The target is the Regulator of ribonuclease activity B domain-containing protein from an unclassified Asticcacaulis.

Target sequence, possibly a single domain: MMKTIAVTAVLALACGLPAYAQDKAAPSASEALFADMKAHAPWDTSGDLLWTFYFVGPDKADLQAVASLLAAKGYTVVDIRLQDNADKAAPALLQLQVEKVEHLTPAKLDAREQELYTLAEGHGEVLYDGMDVGPAQ

Starting nanobody, numbered sequentially along the chain: QVQLVESGGGLVQPGGSLRLSCAASGFTFSRNGMYWVRQAPGKGPEWLSHMFGNPDSAKYTDSVKGRFTISRDNAKNTLYLQMNSLKPDDTAVYYCVALVGRRDAKFYWGQGTQVTVSS

Modelled complex:
């Protein structure tokens, strides 16, 4: 008898992974952002935009090190400031804000965010905490 | 889940002032970029101002620079637009807009509040 386990594993792969083919057809999060931005953002989204990136952490020196590396890569360092935290029981964290005017594509944004996650991992308790986008000035 | 509710619009004479408010809920307000947009009758949306997490990072379109001031109160989850020296050309529906999410970020719009500047 051919292995029922092998047929079950193949069916489990096929049943468990019709999402593989559908996932490859579905837009990535960055592709969905760019589509939403094109449809709904209140400015022209076809060229350079002001991209803003955030890092958080408890240690100012670690955030300053991240800021220095990003400044060397052409980012503008906006500031490092105490987060405005509505939950007073939460530990106070510092936030680094940097920005850069550039034309990103979905693939370039994905690569950029991966670089920023990796940068944060190299600096103590620093976390990459997301981005914002606005019109270029 | 995400909600933005504008208020404070109304009828005002040229040269007058209004303060718009936008009550936000369903997200971490203190970290998100916030935007003011208006749409005059028969025109497309016009970006006026935005503010990211740092209040000193506020930006304005040229037509409102010096007359309008964006501000936020993160403890109240509220965005403000102070509008001074209003002109008839400022007549529009004013919208609060937020970019919410991390990997799945989307733009969310409020319902709008009407501002009418007329004698």
């Amino acid at each position: 008898m051919m292995k029922t386990i092998a047929v079950t594993a193949v069916l489990a792969l096929a049943c468990g992974l019709p999402a593989y083919a559908q996932d490859k057809a579905a837009p990535s999060a960055s592709e969905a952002l760019f589509a939403d931005m094109k449809a709904h953002a209140p400015w022209d989204t076809s060229g350079d935009l002001l991209w803003t990136f955030y890092f958080v952490g408890p240690d100012k020196a670690d955030l300053q090190a991240v800021a220095s590396l990003l400044a060397a890569k052409g980012y503008t360092v906006v500031d490092i400031r105490l987060q405005d935290n509505a939950d007073k029981a939460a530990p106070a964290l510092l936030q680094l804000q940097v920005e850069k005017v550039e034309h990103l594509t979905p693939a370039k944004l994905d690569a950029r965010e991966q670089e920023l996650y990796t940068l944060a991992e190299g600096h103590g308790e620093v976390l990459y905490d997301g981005m914002d986008v606005g019109p270029a000035q | 889940q995400v909600q933005l509710v504008e208020s404070g619009g109304g009828l005002v004479q040229p040269g007058g002032s209004l303060r718009l408010s936008c009550a936000a809920s369903g997200f971490t307000f203190s970290r998100n970029g916030m935007y003011w947009v208006r749409q005059a009758p028969g025109k497309g949306p016009e970006w006026l101002s935005h503010m990211f997490g740092n209040p000193d990072s506020a930006k304005y379109t040229d037509s409102v620079k010096g007359r309008f001031t964006i501000s936020r109160d993160n403890a109240k989850n509220t965005l403000y637009l102070q509008m001074n020296s209003l002109k008839p050309d400022d007549t529009a529906v004013y919208y609060c807009v937020a970019l919410v999410g991390r990997r799945d970020a989307k733009f969310y719009w409020g319902q709008g509040t009407q501002v009418t500047v007329s004698s």

All structures and outcomes here come from computed predictions of the interface, and no affinity has been measured.

What does F107Y, in CDR3, do to the starting nanobody? The mutation is predicted to be strongly damaging. The binder's Phe107 rests against target Met37, Ala41 and Trp43, and its backbone hydrogen-bonds to target Asp36. With tyrosine, the model cannot place the nanobody reliably. Only a hydroxyl has been added, which suggests that this hydrophobic site lacks room or a partner for it. The starting design remains the parent, the best design so far.

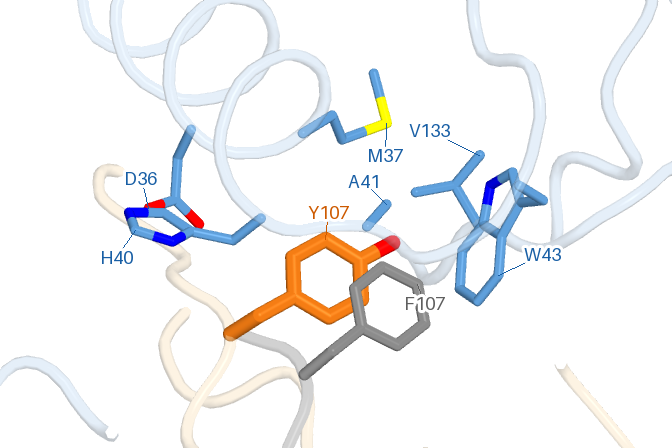
F107Y is shown near target Asp36, Met37, Ala41 and Trp43, with the old side chain gray, the new one orange and target residues blue. These views use one predicted model apiece and draw its polar contacts as dashes; the text counts only contacts that most of the models share.

How does the CDR3 pair K106R/F107N fare? It is predicted to be severely damaging, and no dependable binding arrangement emerges. The parent's Lys106 lies against target Asp36, and arginine preserves its charge. Asparagine, however, swaps the neighboring ring for a small polar amide. That is the likelier cause, although the mutations are not tested separately.

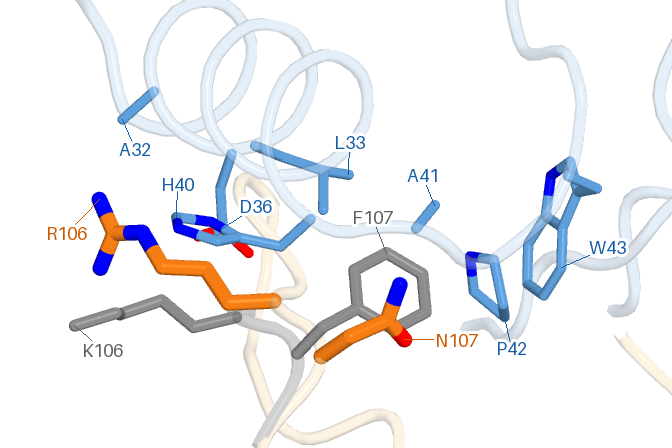
K106R/F107N is overlaid on the parent's pose near target Leu33, Asp36 and Trp43.

What if the same positions become K106E/F107Y? Again the prediction is a heavily damaging change, with the nanobody's placement uncertain. Glutamate would bring a negative charge close to target Asp36 and might be repelled. Since F107Y is so costly alone, this variant says little about the glutamate.

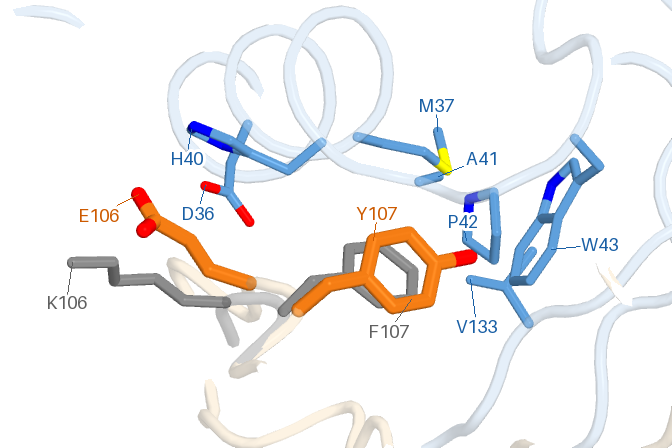
K106E/F107Y is overlaid on the parent's pose near target Asp36, Met37 and Trp43.

What follows from F52G in CDR2? This mutation is predicted to be tolerated, with little net change. The binder's Phe52 covers target Leu50, Thr52, Asp132 and Val133, whereas glycine only grazes Tyr54, Gln97 and Asp132. The binder also gives up contacts with target Pro135 and Gln137. In return, its Tyr35 and His50 gain hydrogen bonds to target Asp132, and its Ser30 to target Asn85, which may offset the missing ring. With no clear gain, the parent is kept.

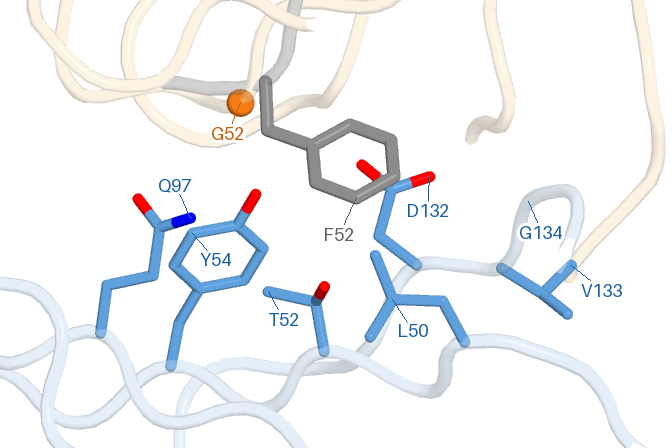
F52G is shown with target Leu50, Thr52, Asp132 and Val133.

What is the effect of D104F/F107P in CDR3? Together they are predicted to be very damaging, and leave no trustworthy model of the complex. The parent's Asp104 has no lasting contact with the target. Proline at 107 removes the aromatic ring and the backbone NH, so it could disrupt both the packing and the hydrogen bond to target Asp36. The share due to D104F is unknown.

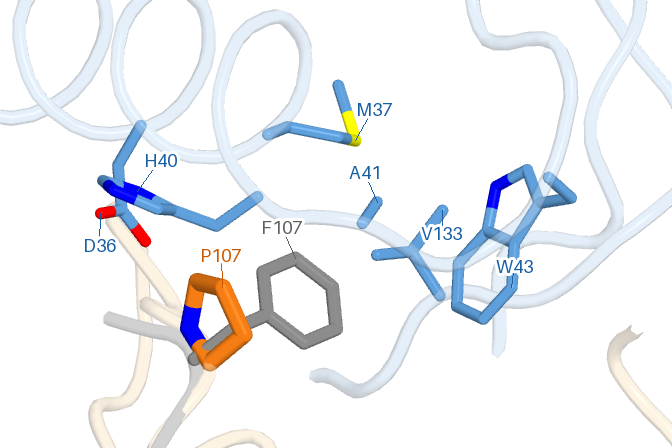
F107P is overlaid on the parent's pose near target Asp36, Met37 and Trp43.

And A105Q/F107I, in the same loop? A strongly damaging result is predicted, again without a reliable placement. The binder's Ala105 just brushes target Leu33, Asp36 and Met131, where glutamine might be crowded. Isoleucine keeps position 107 hydrophobic, but its branched shape may be a poor substitute for a flat ring. Either mutation could be responsible.

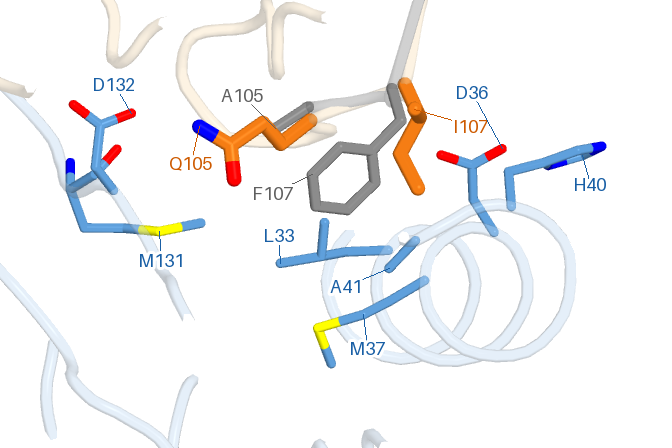
A105Q/F107I is overlaid on the parent's pose near target Leu33, Asp36, Met37 and Met131.

How does CDR1 respond to R31Q/Y35P? The variant is predicted to be damaging, though less so than those above that alter position 107, and its pose is uncertain. In the parent, Arg31 forms a salt bridge with target Asp129, while Tyr35 lies against target Trp43 and hydrogen-bonds to the backbone of target Val133. Glutamine lacks the charge, and proline loses the phenol and may distort the strand. Their effects cannot be separated.

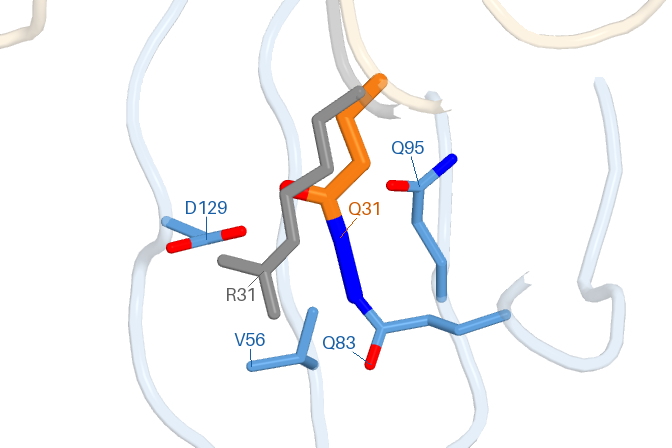
R31Q is shown with target Gln83, Gln95 and Asp129.

What about S30R/R31N, also in CDR1? These mutations are predicted to be tolerated, about level with the parent, and are not carried forward. The binder's Ser30 hydrogen-bonds to the backbone of target Asp84, whereas arginine merely skims that loop. The new Asn31 trades the salt bridge with target Asp129 for a hydrogen bond to target Gln95, and the binder's Arg103 gains one to target Tyr117. The salt bridge therefore seems replaceable.

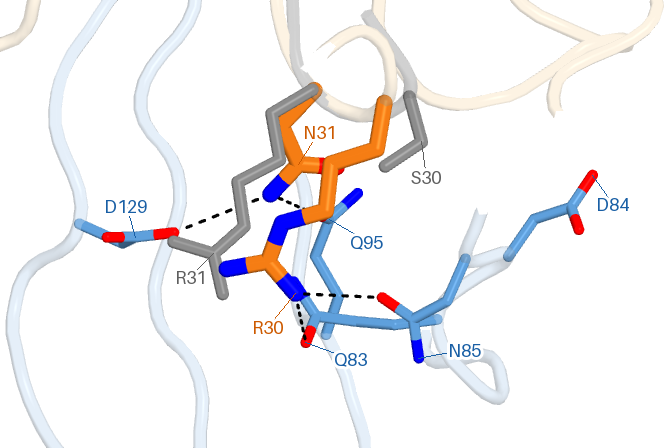
S30R/R31N is shown with target Asp84, Gln95 and Asp129.

What does G53P do in CDR2? It is predicted to be highly advantageous. Glycine offers a backbone hydrogen bond to target Tyr54, whereas proline packs against that residue, and the nanobody shifts. The binder's Phe52 leaves target Asp132 for Gln97, its His50 leaves target Pro135 for Asp132, and its Pro55 meets target Asp84. Proline probably helps by stiffening the loop and presenting a nonpolar surface to the tyrosine. This variant becomes the parent.

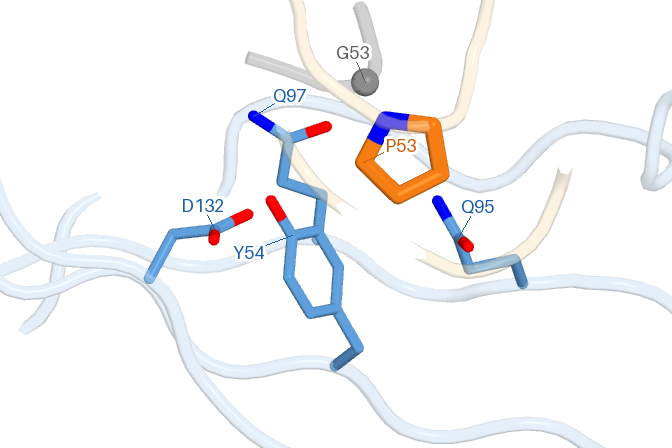
G53P is shown with target Tyr54, Gln95, Gln97 and Asp132.

How does the new parent take Y35W/F107R, spanning CDR1 and CDR3? The pair is predicted to be severely damaging. The parent's Tyr35 and Phe107 both touch target Trp43, and the phenylalanine also reaches target Leu33, Met37 and Val133. In the variant the nanobody moves, putting Trp35 by target Asp129 and Arg107 by target Asp84, Pro91 and Leu93. Added bulk, added charge or both apparently drive these residues off the hydrophobic patch.

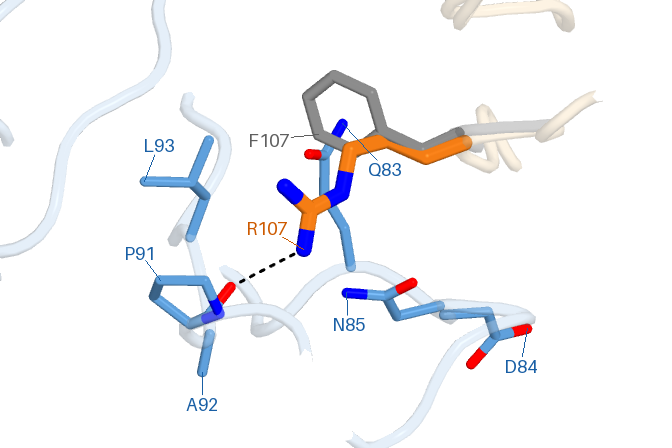
F107R is shown with target Asp84, Pro91 and Leu93, with the old binder overlaid on the new pose.

What comes of R103Y in CDR3? The prediction is that it is very damaging. The binder's Arg103 hydrogen-bonds to target Gln114 and rests on target Tyr117. Tyrosine loses that bond but touches target Tyr117 and Tyr128. Elsewhere, the binder's Pro55 and Asn74 lose contacts with target Asp84. The ring may pull the nanobody slightly out of position, though the local contacts hardly explain so large a drop.

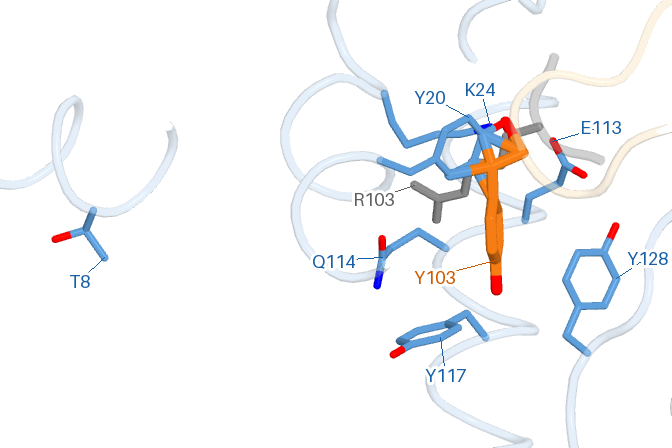
R103Y is shown with target Gln114, Tyr117 and Tyr128.

What happens with leucine in both CDR1 and CDR3, as R31L/F107L? This variant is predicted to be strongly damaging, and cannot be positioned with confidence. The parent's Arg31 now hydrogen-bonds to target Gln83 and Asn85, which a leucine side chain cannot do. At 107, leucine may fill the hydrophobic site less well than phenylalanine. Both losses could contribute.

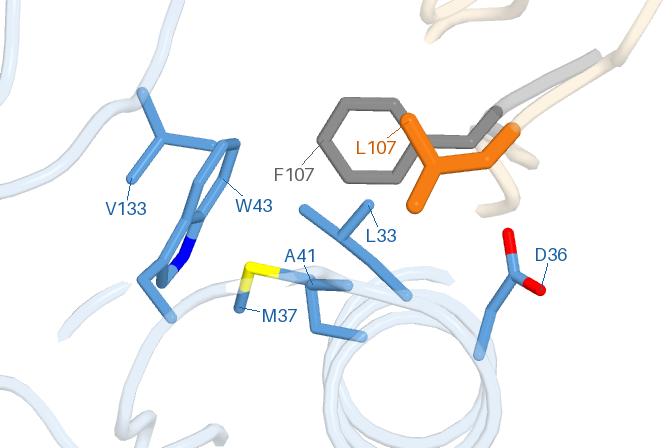
F107L is overlaid on the parent's pose near target Leu33, Met37, Trp43 and Val133.

How does D56P/R103H, in CDR2 and CDR3, compare with the parent? It is predicted to be advantageous. The binder's Asp56 has a salt bridge to target Arg81, which proline only brushes. His103 abandons arginine's contacts with target Gln114 and Tyr117 and sits lightly by target Ala29. As the pose shifts, the binder's Asn54 gains hydrogen bonds involving its own backbone and target Arg81, and to the backbone of target Leu82, while its His50 gains one to target Asp132. A stiffer CDR2 may favor this arrangement, but neither mutation can be credited alone. Both pass into the new parent.

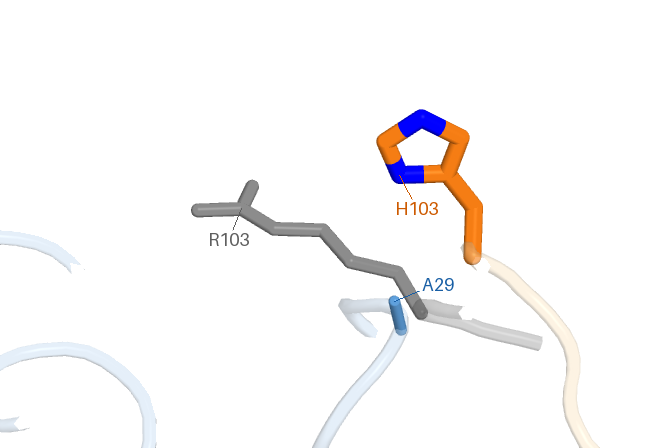
R103H is shown with target Ala29, with the old binder overlaid on the new pose.

What does K59L change in CDR2? Very little, as it is predicted to be tolerated. The binder's Lys59 lies against target Leu50 and forms a salt bridge with target Glu99, while leucine keeps only a faint touch on Leu50. The salt bridge seems to add little, perhaps because water competes for it. The parent stays the same.

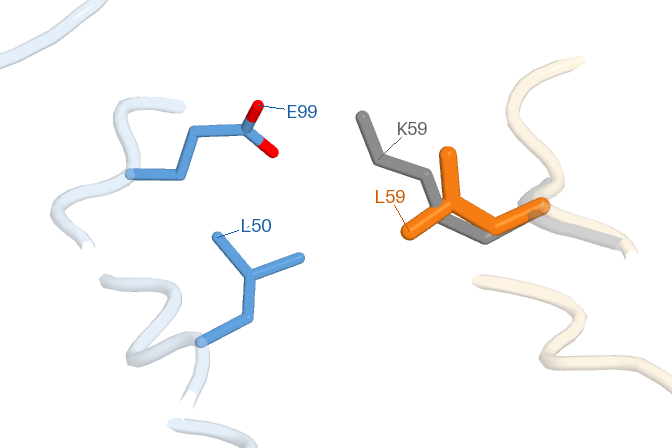
K59L is shown with target Leu50 and Glu99.

What is the result of R31S/Y108N, in CDR1 and CDR3? A heavily damaging effect is predicted. Serine loses the hydrogen bond from the binder's Arg31 to target Asn85, and CDR2 loses hydrogen bonds to target Arg81 and Leu82. Neither residue at binder position 108 contacts the target steadily, so any effect there would be indirect. The pairing leaves the cause unresolved.

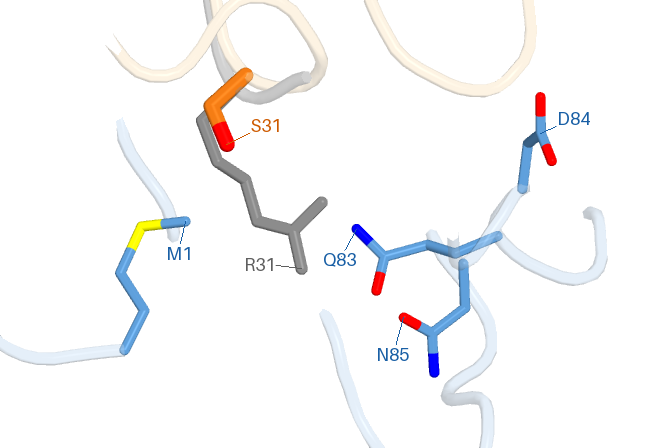
R31S is shown with target Gln83, Asp84 and Asn85.

What does R31H do by itself? It is predicted to be strongly damaging. Histidine makes no persistent target contact, so the hydrogen bond to target Asn85 disappears. The binder's Arg102 gains one to the backbone of target Asp129, evidently without compensating. Since the tolerated Asn31 found another partner in an earlier parent, position 31 seems to need a side chain that can reach a polar group on the target.

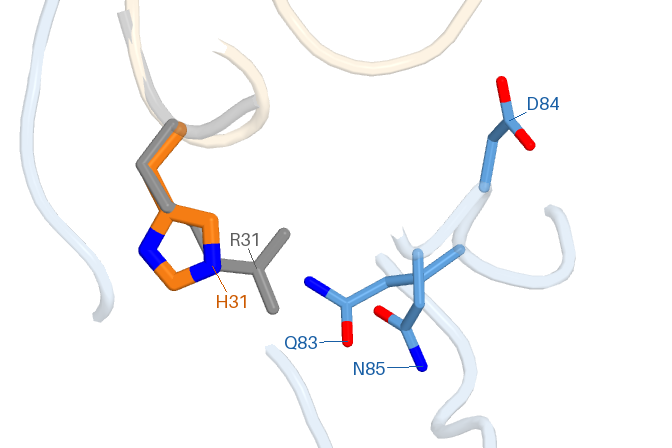
R31H is shown with target Gln83, Asp84 and Asn85.

How does N54D in CDR2 fare? The mutation is predicted to be severely damaging. The binder's Asn54 hydrogen-bonds with target Arg81 and the backbones of target Leu82 and Asp84. Aspartate keeps the Asp84 bond and gains a backbone bond to target Gln95, but loses the others. The binder's Phe52 and Ser57 also lose contact with target Gln97. Aspartate's side chain cannot donate hydrogen bonds and puts negative charge near target Asp84, which probably unsettles the loop.

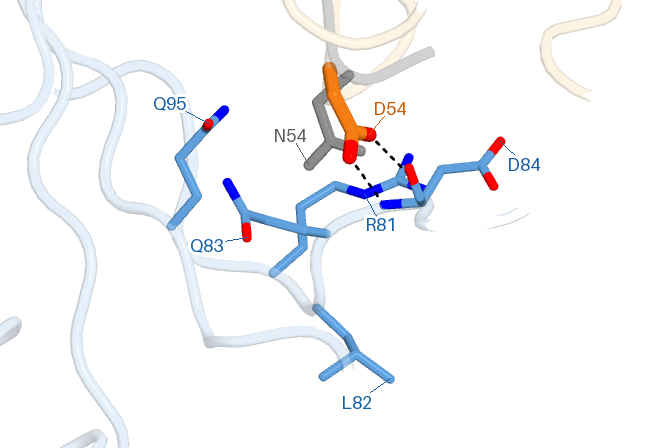
N54D is shown with target Arg81, Leu82, Gln83, Asp84 and Gln95.

The best design overall carries G53P/D56P/R103H. It has a confidently modelled interface and is predicted to be far better than the start.

Final sequence: QVQLVESGGGLVQPGGSLRLSCAASGFTFSRNGMYWVRQAPGKGPEWLSHMFPNPPSAKYTDSVKGRFTISRDNAKNTLYLQMNSLKPDDTAVYYCVALVGRHDAKFYWGQGTQVTVSS

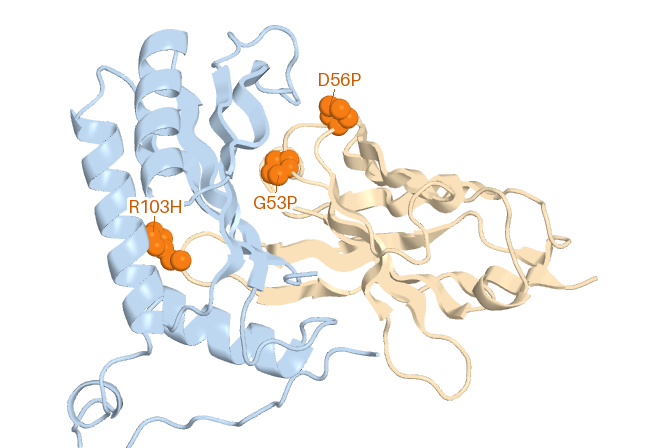
The final complex is shown with the target pale blue, the binder pale orange and the side chains that differ from the start as orange spheres.

For this target, the predictions favor phenylalanine at binder position 107, set against target Met37, Ala41 and Trp43. Every variant that replaces it fares badly, although only tyrosine is tested alone. The binder's Tyr35, Val37, Trp47 and Trp109 extend this hydrophobic contact around target Pro42 and Trp43.

In CDR2, the predictions favor proline at 53 against target Tyr54 and a neutral, hydrogen-donating asparagine at 54 beside target Arg81 to Asp84. Pro56 and His103 are supported only as a pair. In CDR1, they favor Arg31 reaching target Asn85. The binder's Lys59 looks dispensable, as does its Phe52 in the starting pose. The changes to avoid are any replacement of the binder's Phe107, aspartate at 54, histidine at 31 and tyrosine at 103.